Mutating a minibinder against a bacterial DsrE family protein

The target was a bacterial protein of the DsrE family. Its binding site combined an exposed strand near the C-terminus with the surrounding helices and loops.

Target sequence: MSNDTQQGASGEKKLGILVRKDQYLDQVINLVEAAYKKGLETQLFFTGKSVMLTQDPDFAKLVGKANRISVCDVSFRANELSGEVPGVSFRDFATQARNAEMVGECDRYVVF

The 70-residue starting binder: QNRVFVIDPKALSPEELERLKEIAKAADKVSDEEFERRLRKVRGVEYNPSTDEEFNEAIREAQESVEASQ

The two are predicted to dock like this:
């Protein structure tokens, strides 16, 4: 009798993506799309200057490919943004505690 | 040239993981230069010890795209 399967211990593979810079949206999209094709779960957290990327029309390409998109509320407001962001629920305008939580949950933590 | 930073949090000790979480909590409070300085102190940053081909391939493709756009 053997329980050689480790599915329960490692579960689905999760990629945590912190985005701080405002110049790499295309690269973030590429990573999310590649991860999606490979069945990897992705979680994104946008903070600092990168919150301006939520205003780029291409941001919507992440919707339906990323499993969770969060935005730092402080940064969003500090950059004088307001309103809705595609793919970002009300509860996902969050604090840096969400970023730290992502660190603890993911199998890889990638920073742009 | 800025680089994409990659960390395997599950390869870190509990102490190292807590330090990484503290770095993460400061992500909106420090300059890019200071944040990257802190990240470079994390053991294993920019090194991927995992043999997970799916992660490695996806991340490599993103990194190559950054370099190609230079």
């Amino acid at each position: 009798m053997s329980n050689d399967t480790q599915q329960g211990a490692s579960g689905e593979k999760k990629l945590g993506i912190l985005v701080r810079k405002d110049q790499y949206l295309d690269q973030v999209i590429n990573l999310v799309e590649a991860a999606y094709k490979k069945g990897l779960e992705t979680q994104l957290f946008f903070t600092g200057k990168s919150v301006m990327l939520t205003q780029d029309p291409d941001f919507a390409k992440l919707v339906g490919k990323a499993n969770r998109i969060s935005v730092c509320d402080v940064s969003f407001r500090a950059n004088e943004l307001s309103g809705e962001v595609p793919g970002v629920s009300f509860r996902d305008f969050a604090t840096q505690a969400r970023n730290a939580e992502m660190v603890g949950e993911c199998d890889r933590y990638v920073v742009f | 040239q800025n680089r994409v930073f990659v960390i395997d949090p599950k390869a870190l000790s509990p102490e190292e993981l807590e330090r990484l979480k503290e770095i993460a909590k400061a992500a909106d409070k420090v300059s890019d230069e200071e944040f990257e300085r802190r990240l470079r102190k994390v053991r294993g940053v920019e090194y991927n010890p995992s043999t997970d081909e799916e992660f490695n391939e996806a991340i490599r493709e993103a990194q190559e795209s950054v370099e190609a756009s230079q």

All structures and binding effects here were estimated by computation, and only experiments could confirm them. Each design was made from, and compared with, the best one so far, called the working design. Mutations always refer to the binder, and the residues they touch belong to the target.

1. Asp28→Ala + Phe35→Asn changed an aspartate lying against target Cys72 and Gln96 and a phenylalanine against target Leu18 and Arg20. The design ranked lower. Ala28 kept only Gln96 and Asn35 only Arg20, suggesting that the smaller side chains left nonpolar surface uncovered.

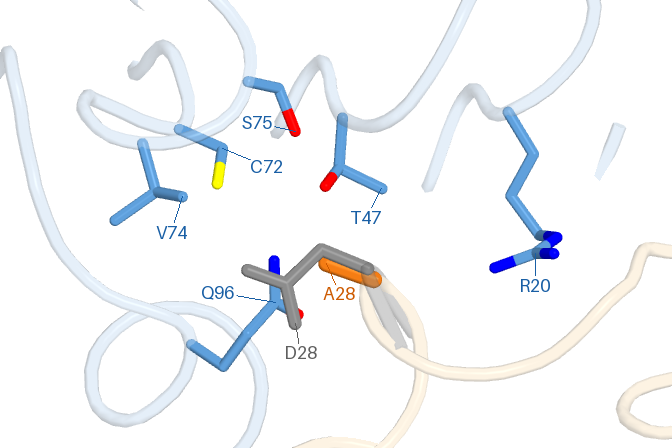
Asp28→Ala near target Cys72 and Gln96, with the old side chain gray, the new one orange and target residues blue. Here and below, any dashes link polar atoms that lie close in one sampled model; the text goes by what most predictions agree on, which may be fewer bonds.

2. Lys21→Trp + Ile59→Trp replaced a first-helix lysine touching target Ala100 and Val103 and a third-helix isoleucine touching target Arg108 and Val110. Predicted binding was weaker. Trp21 hydrogen-bonded to the Ala100 backbone but lost Val103, while Trp59 met target Leu31 and Phe112 instead. The bulky rings may have fitted poorly.

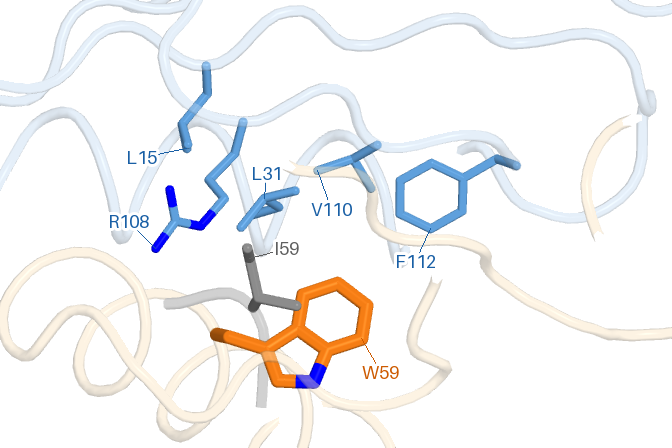
Ile59→Trp among target Leu31, Arg108, Val110 and Phe112.

3. Asp28→Ser + Asp32→Tyr removed two acids, one beside target Cys72 and Gln96, the other salt-bridged to target Arg20. The predicted loss was large. Ser28 hydrogen-bonded to Gln96 and Tyr32 leaned on Arg20 and Lys21, but the salt bridge vanished, as did another between binder Glu36 and target Lys21. This basic patch probably favors acidic partners.

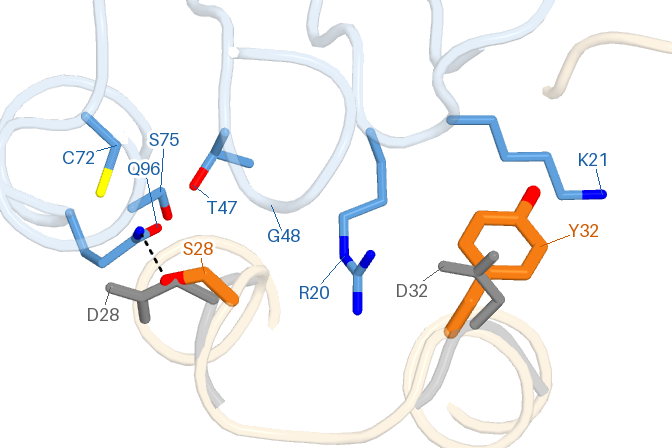
Asp28→Ser + Asp32→Tyr near target Arg20, Lys21, Cys72 and Gln96.

4. Asp52→Glu + Ser65→Asp altered the third helix, where Asp52 paired with target Lys13, and Ser65 touched target Gln27 and hydrogen-bonded to Asn30. The change was predicted to be neutral. Neither new residue held a stable contact, so the original interactions probably contributed little.

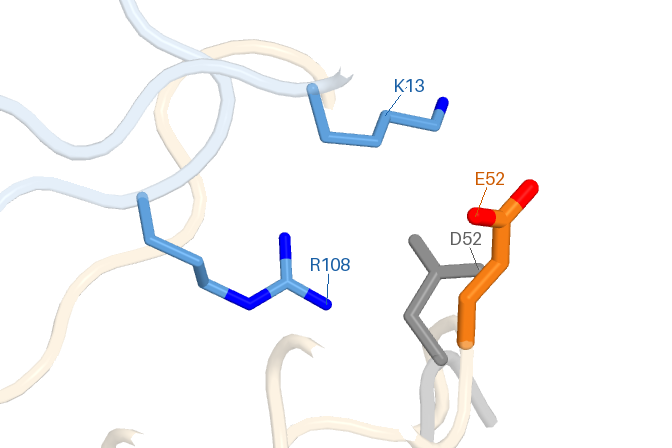
Asp52→Glu beside target Lys13 and Arg108.

5. Arg3→Glu + Val30→Glu changed two loop residues, one grazing target Val111, the other hydrogen-bonded through its backbone to target Arg20. Predicted binding was about the same. Glu3 remained peripheral and Glu30 kept the bond, which needs no particular side chain.

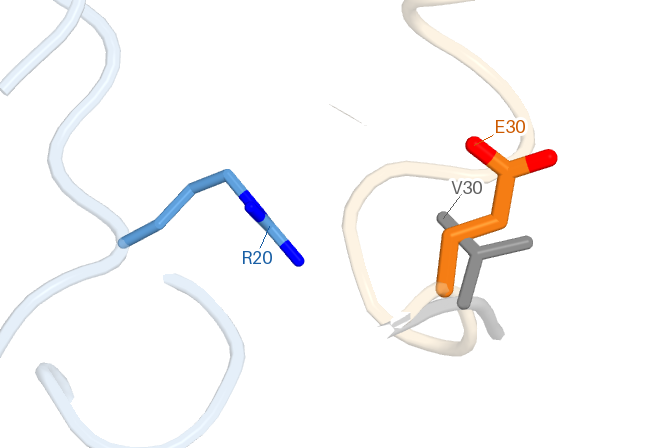
Val30→Glu beside target Arg20.

6. Arg3→Trp + Ala62→Ile replaced that same arginine and a third-helix alanine resting on target Leu31. This gave a predicted gain and became the working design. Trp3 touched target Val111 and made a backbone hydrogen bond to Tyr24, while Ile62 reached target Val110. The third helix also sat differently, with binder Phe55 now at target Tyr24 and binder Asp52 parted from target Lys13. Better hydrophobic packing may explain the gain, though neither mutation was tested alone.

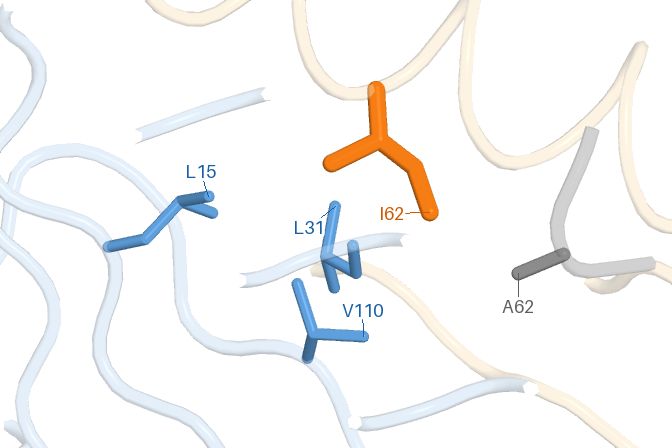
Ala62→Ile near target Leu15, Leu31 and Val110, with the old binder laid onto the new pose.

7. Lys10→Arg + Val66→Trp changed a lysine salt-bridged to target Asp107 and a valine nestled among target Lys13, Leu40 and Arg108. The pair was predicted to weaken binding. Arg10 kept the bridge, but Trp66 lay against target Gln27 instead, perhaps because it was too large for the valine's niche.

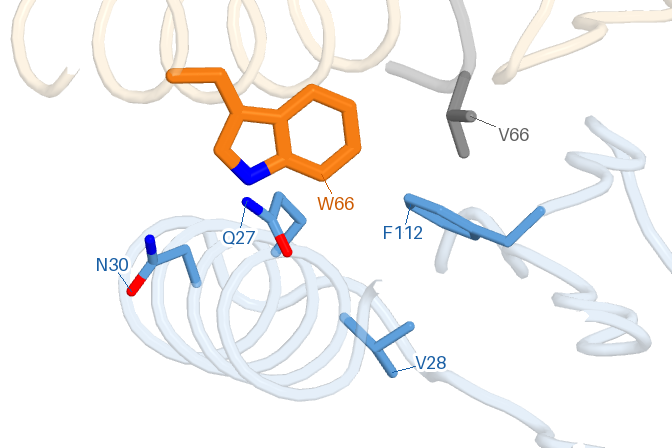
Val66→Trp near target Gln27, Asn30 and Phe112, with the old binder laid onto the new pose.

8. Phe5→Asp + Val6→Leu altered the binder's strand, where Phe5 shared a backbone hydrogen bond with target Val111 and Val6 touched target Arg108 and Val110. The result was a predicted loss. Leu6 kept both neighbors, but Asp5 lost the bond and the binder shifted. A charge beside this nonpolar stretch probably disturbed the strand pairing.

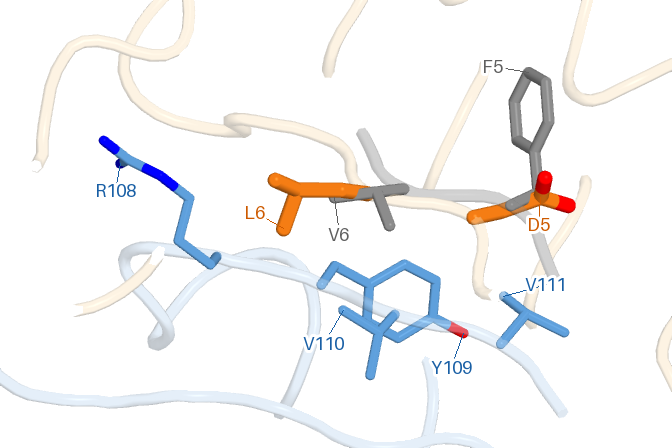
Phe5→Asp + Val6→Leu along target Arg108 to Val111.

9. Asp28→Leu + Phe35→Pro replaced the loop contact with target Cys72 and Gln96 and the second-helix ring covering target Leu18 and Arg20. The design ranked far lower. No reliable binding geometry emerged, so its contacts could not be read. Proline may have disrupted the helix as well as removing the ring.

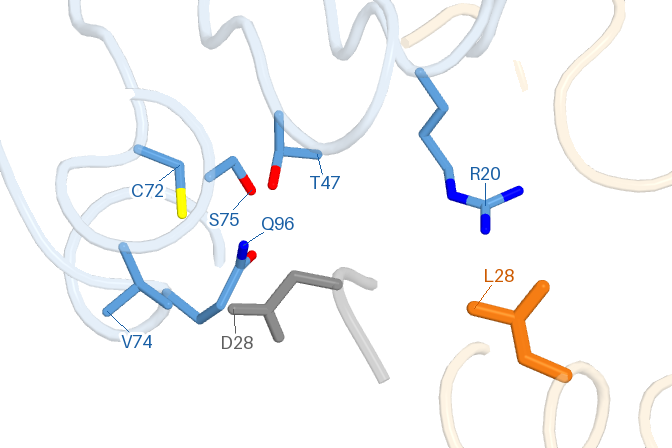
Asp28→Leu near target Cys72 and Gln96, with the variant laid onto the earlier design's pose.

10. Phe5→Tyr + Ile7→Tyr changed the strand residues whose backbones bonded to target Val111 and Tyr109. The pair was predicted to strengthen binding and was carried forward. Both bonds persisted, and Tyr7 lay against target Tyr109 as isoleucine had. Tyrosine suits strands, but the contacts did not clearly explain the gain.

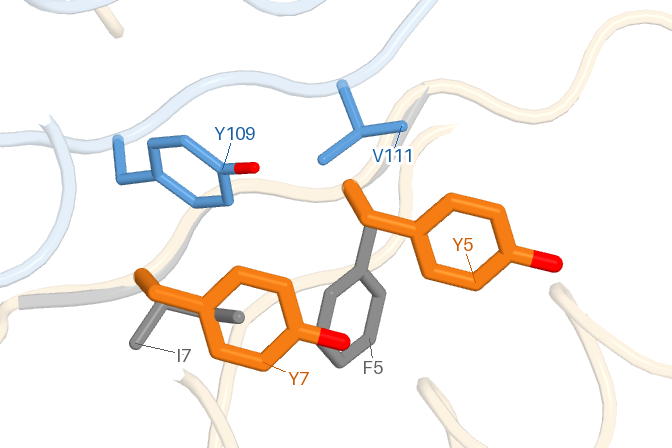
Phe5→Tyr + Ile7→Tyr beside target Tyr109 and Val111.

11. Trp3→His + Gln63→Val replaced a tryptophan by then only skimming target Lys21 and Val111, and a third-helix glutamine touching target Ala34. The design ranked higher and became the working design. His3 made little contact, while Val63 touched both Ala34 and Lys38. Valine may suit the alanine and the lysine's hydrocarbon stem, although either mutation could be responsible.

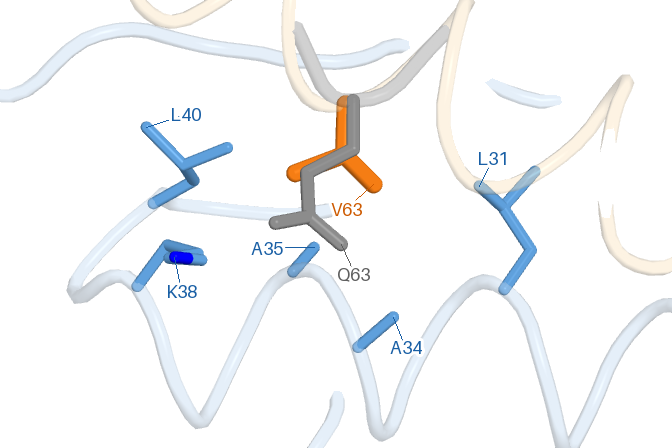
Gln63→Val near target Ala34 and Lys38.

12. Tyr5→Phe + Val63→Ile removed a hydroxyl beside target Val111 and enlarged the residue on target Ala34 and Lys38. Predicted binding hardly changed. Phe5 kept the backbone bond, and Ile63 additionally reached target Leu31, Ala35 and Leu40. The hydroxyl seemed dispensable, and the extra contacts brought no evident benefit.

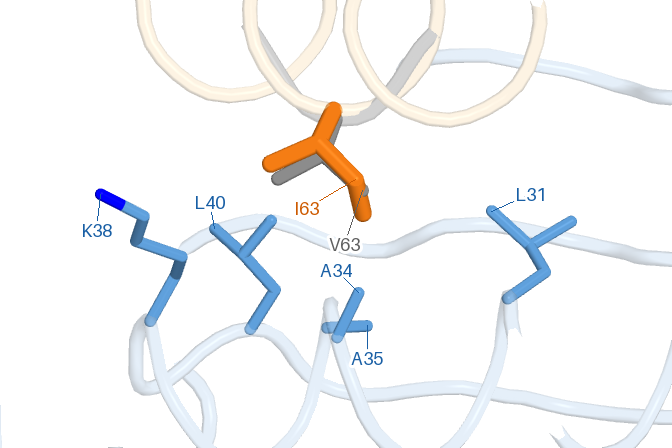
Val63→Ile among target Leu31, Ala34, Ala35, Lys38 and Leu40.

13. Asp28→His + Glu67→Leu replaced the aspartate at target Cys72 and Gln96 and a glutamate that touched target Lys38 and Leu40 and bonded through its backbone to Lys13. The pair was predicted to be neutral. All these contacts survived, suggesting that neither depended on a negative charge.

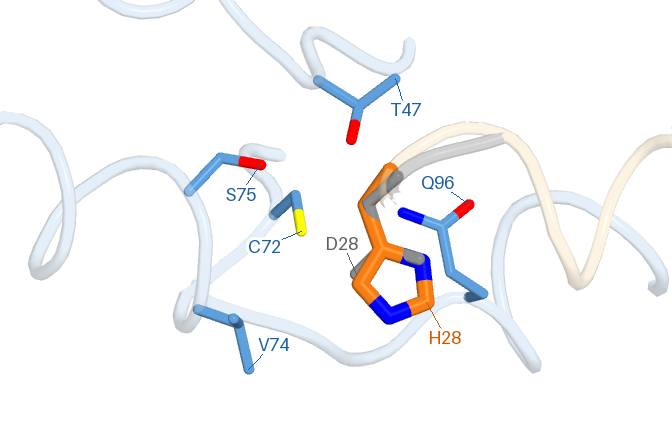
Asp28→His near target Cys72 and Gln96.

14. Lys21→Tyr + Ala24→Ser altered the first helix, where Lys21 touched target Val103 and Ala24 met target Asn99 and Ala100. The design ranked about level. Tyr21 added Ala100 and Gly104, while Ser24 kept the backbone bond to Asn99 but lost Ala100. These changes may have been minor or may have cancelled out.

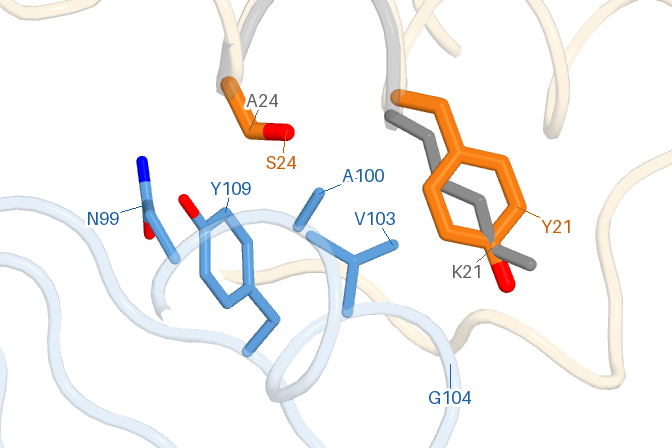
Lys21→Tyr + Ala24→Ser beside target Asn99, Ala100, Val103 and Gly104.

15. Tyr5→Glu + Tyr7→Ser replaced the aromatic strand residues paired with target Val111 and Tyr109. Predicted binding was far weaker, and the binder could not be placed with confidence. A charged residue and a small polar one probably removed the packing that supported the backbone pairing.

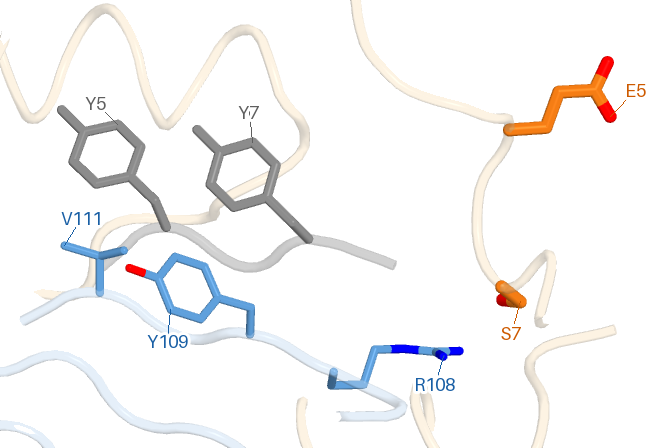
Tyr5→Glu + Tyr7→Ser near target Tyr109 and Val111, with the variant laid onto the earlier design's pose.

16. Tyr7→Phe + Asp28→Tyr changed the partner of target Tyr109 and the loop residue at target Cys72 and Gln96. There was no clear predicted gain or loss. Phe7 retained its bond and packing, while Tyr28 kept Gln96 and traded Cys72 for Val74. Position 7 apparently did not need its hydroxyl.

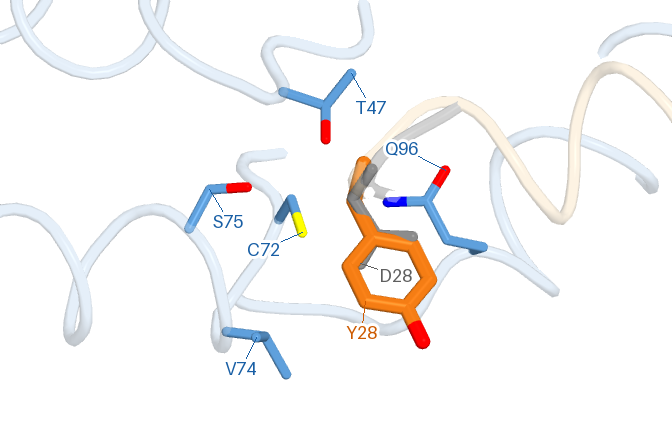
Asp28→Tyr near target Cys72, Val74 and Gln96.

17. Asn2→Pro + Val63→Ile replaced an asparagine hydrogen-bonded to target Tyr24 and the valine on target Ala34 and Lys38. Predicted binding stayed similar. Pro2 lost the bond but touched target Tyr24, Gln27 and Phe112, and Ile63 again spread across more surface. Binder Ile62 lost target Leu31, so the packing may simply have been redistributed.

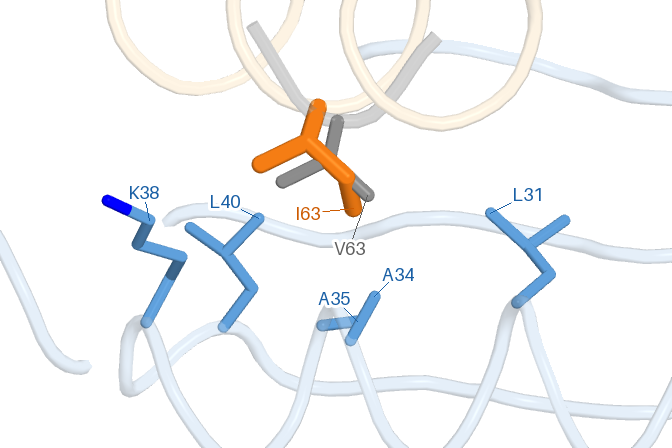
Val63→Ile beside target Leu31, Ala34, Ala35, Lys38 and Leu40.

18. Val63→Arg + Glu67→Tyr changed two third-helix residues that together covered target Ala34, Lys38 and Leu40. The pair was predicted to be strongly deleterious. Arg63 kept only Lys38, which Tyr67 merely brushed, and the backbone bond to target Lys13 disappeared. Crowding, or repulsion between arginine and the target's lysine, may have loosened the helix end.

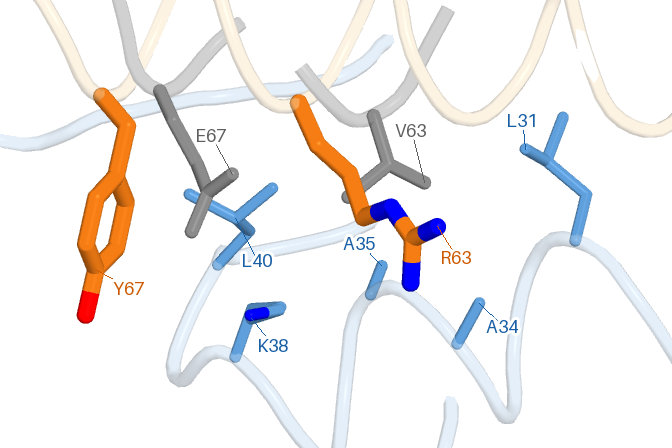
Val63→Arg + Glu67→Tyr near target Ala34, Lys38 and Leu40.

19. Val6→Met + Asn56→Gly replaced a strand valine on target Val110 and a helix asparagine just reaching target Asn30. The change was predicted to be neutral. Met6 kept Val110 and added Arg108, while Gly56 had no lasting contact. Position 6 seemed to have room for a longer nonpolar side chain.

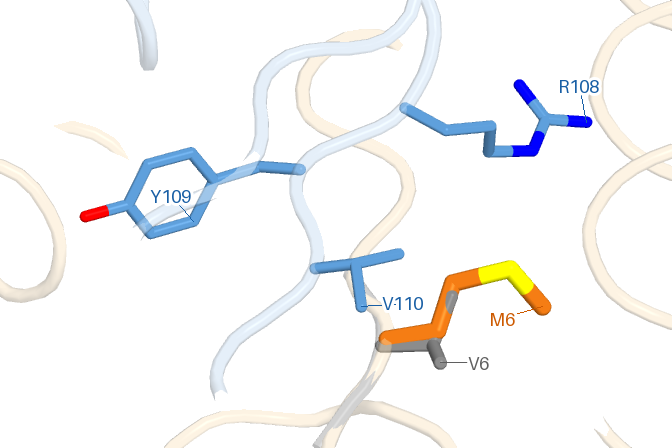
Val6→Met beside target Arg108, Tyr109 and Val110.

Design 11 was the best overall, with a confidently modelled interface and far stronger predicted binding than the start. Its net changes were Arg3→His + Phe5→Tyr + Ile7→Tyr + Ala62→Ile + Gln63→Val.

Final sequence: QNHVYVYDPKALSPEELERLKEIAKAADKVSDEEFERRLRKVRGVEYNPSTDEEFNEAIREIVESVEASQ

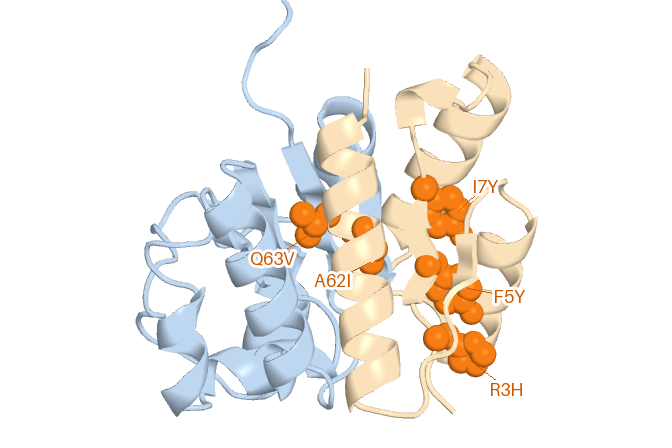
The final complex, with the target pale blue, the binder pale orange and side chains that differ from the start as orange spheres.

The predictions favor a binder strand paired with target Tyr109 to Val111, carrying tyrosine or phenylalanine at positions 5 and 7 and a nonpolar residue between them. In the third helix they favor moderately sized hydrophobic side chains: isoleucine at 62 against target Leu15, Leu31 and Val110, valine or isoleucine at 63, and valine at 66. In the second helix they favor keeping binder Phe35 over target Leu18, and binder Asp32 and Glu36 opposite target Arg20 and Lys21. Binder positions 28 and 30 appeared more forgiving.

Because mutations came in pairs, blame for any one is tentative. Still, the predictions argue against acids at binder position 5, serine at 7, losing the acid at 32, asparagine or proline at 35, tryptophan at 59 or 66, and arginine at 63 combined with tyrosine at 67.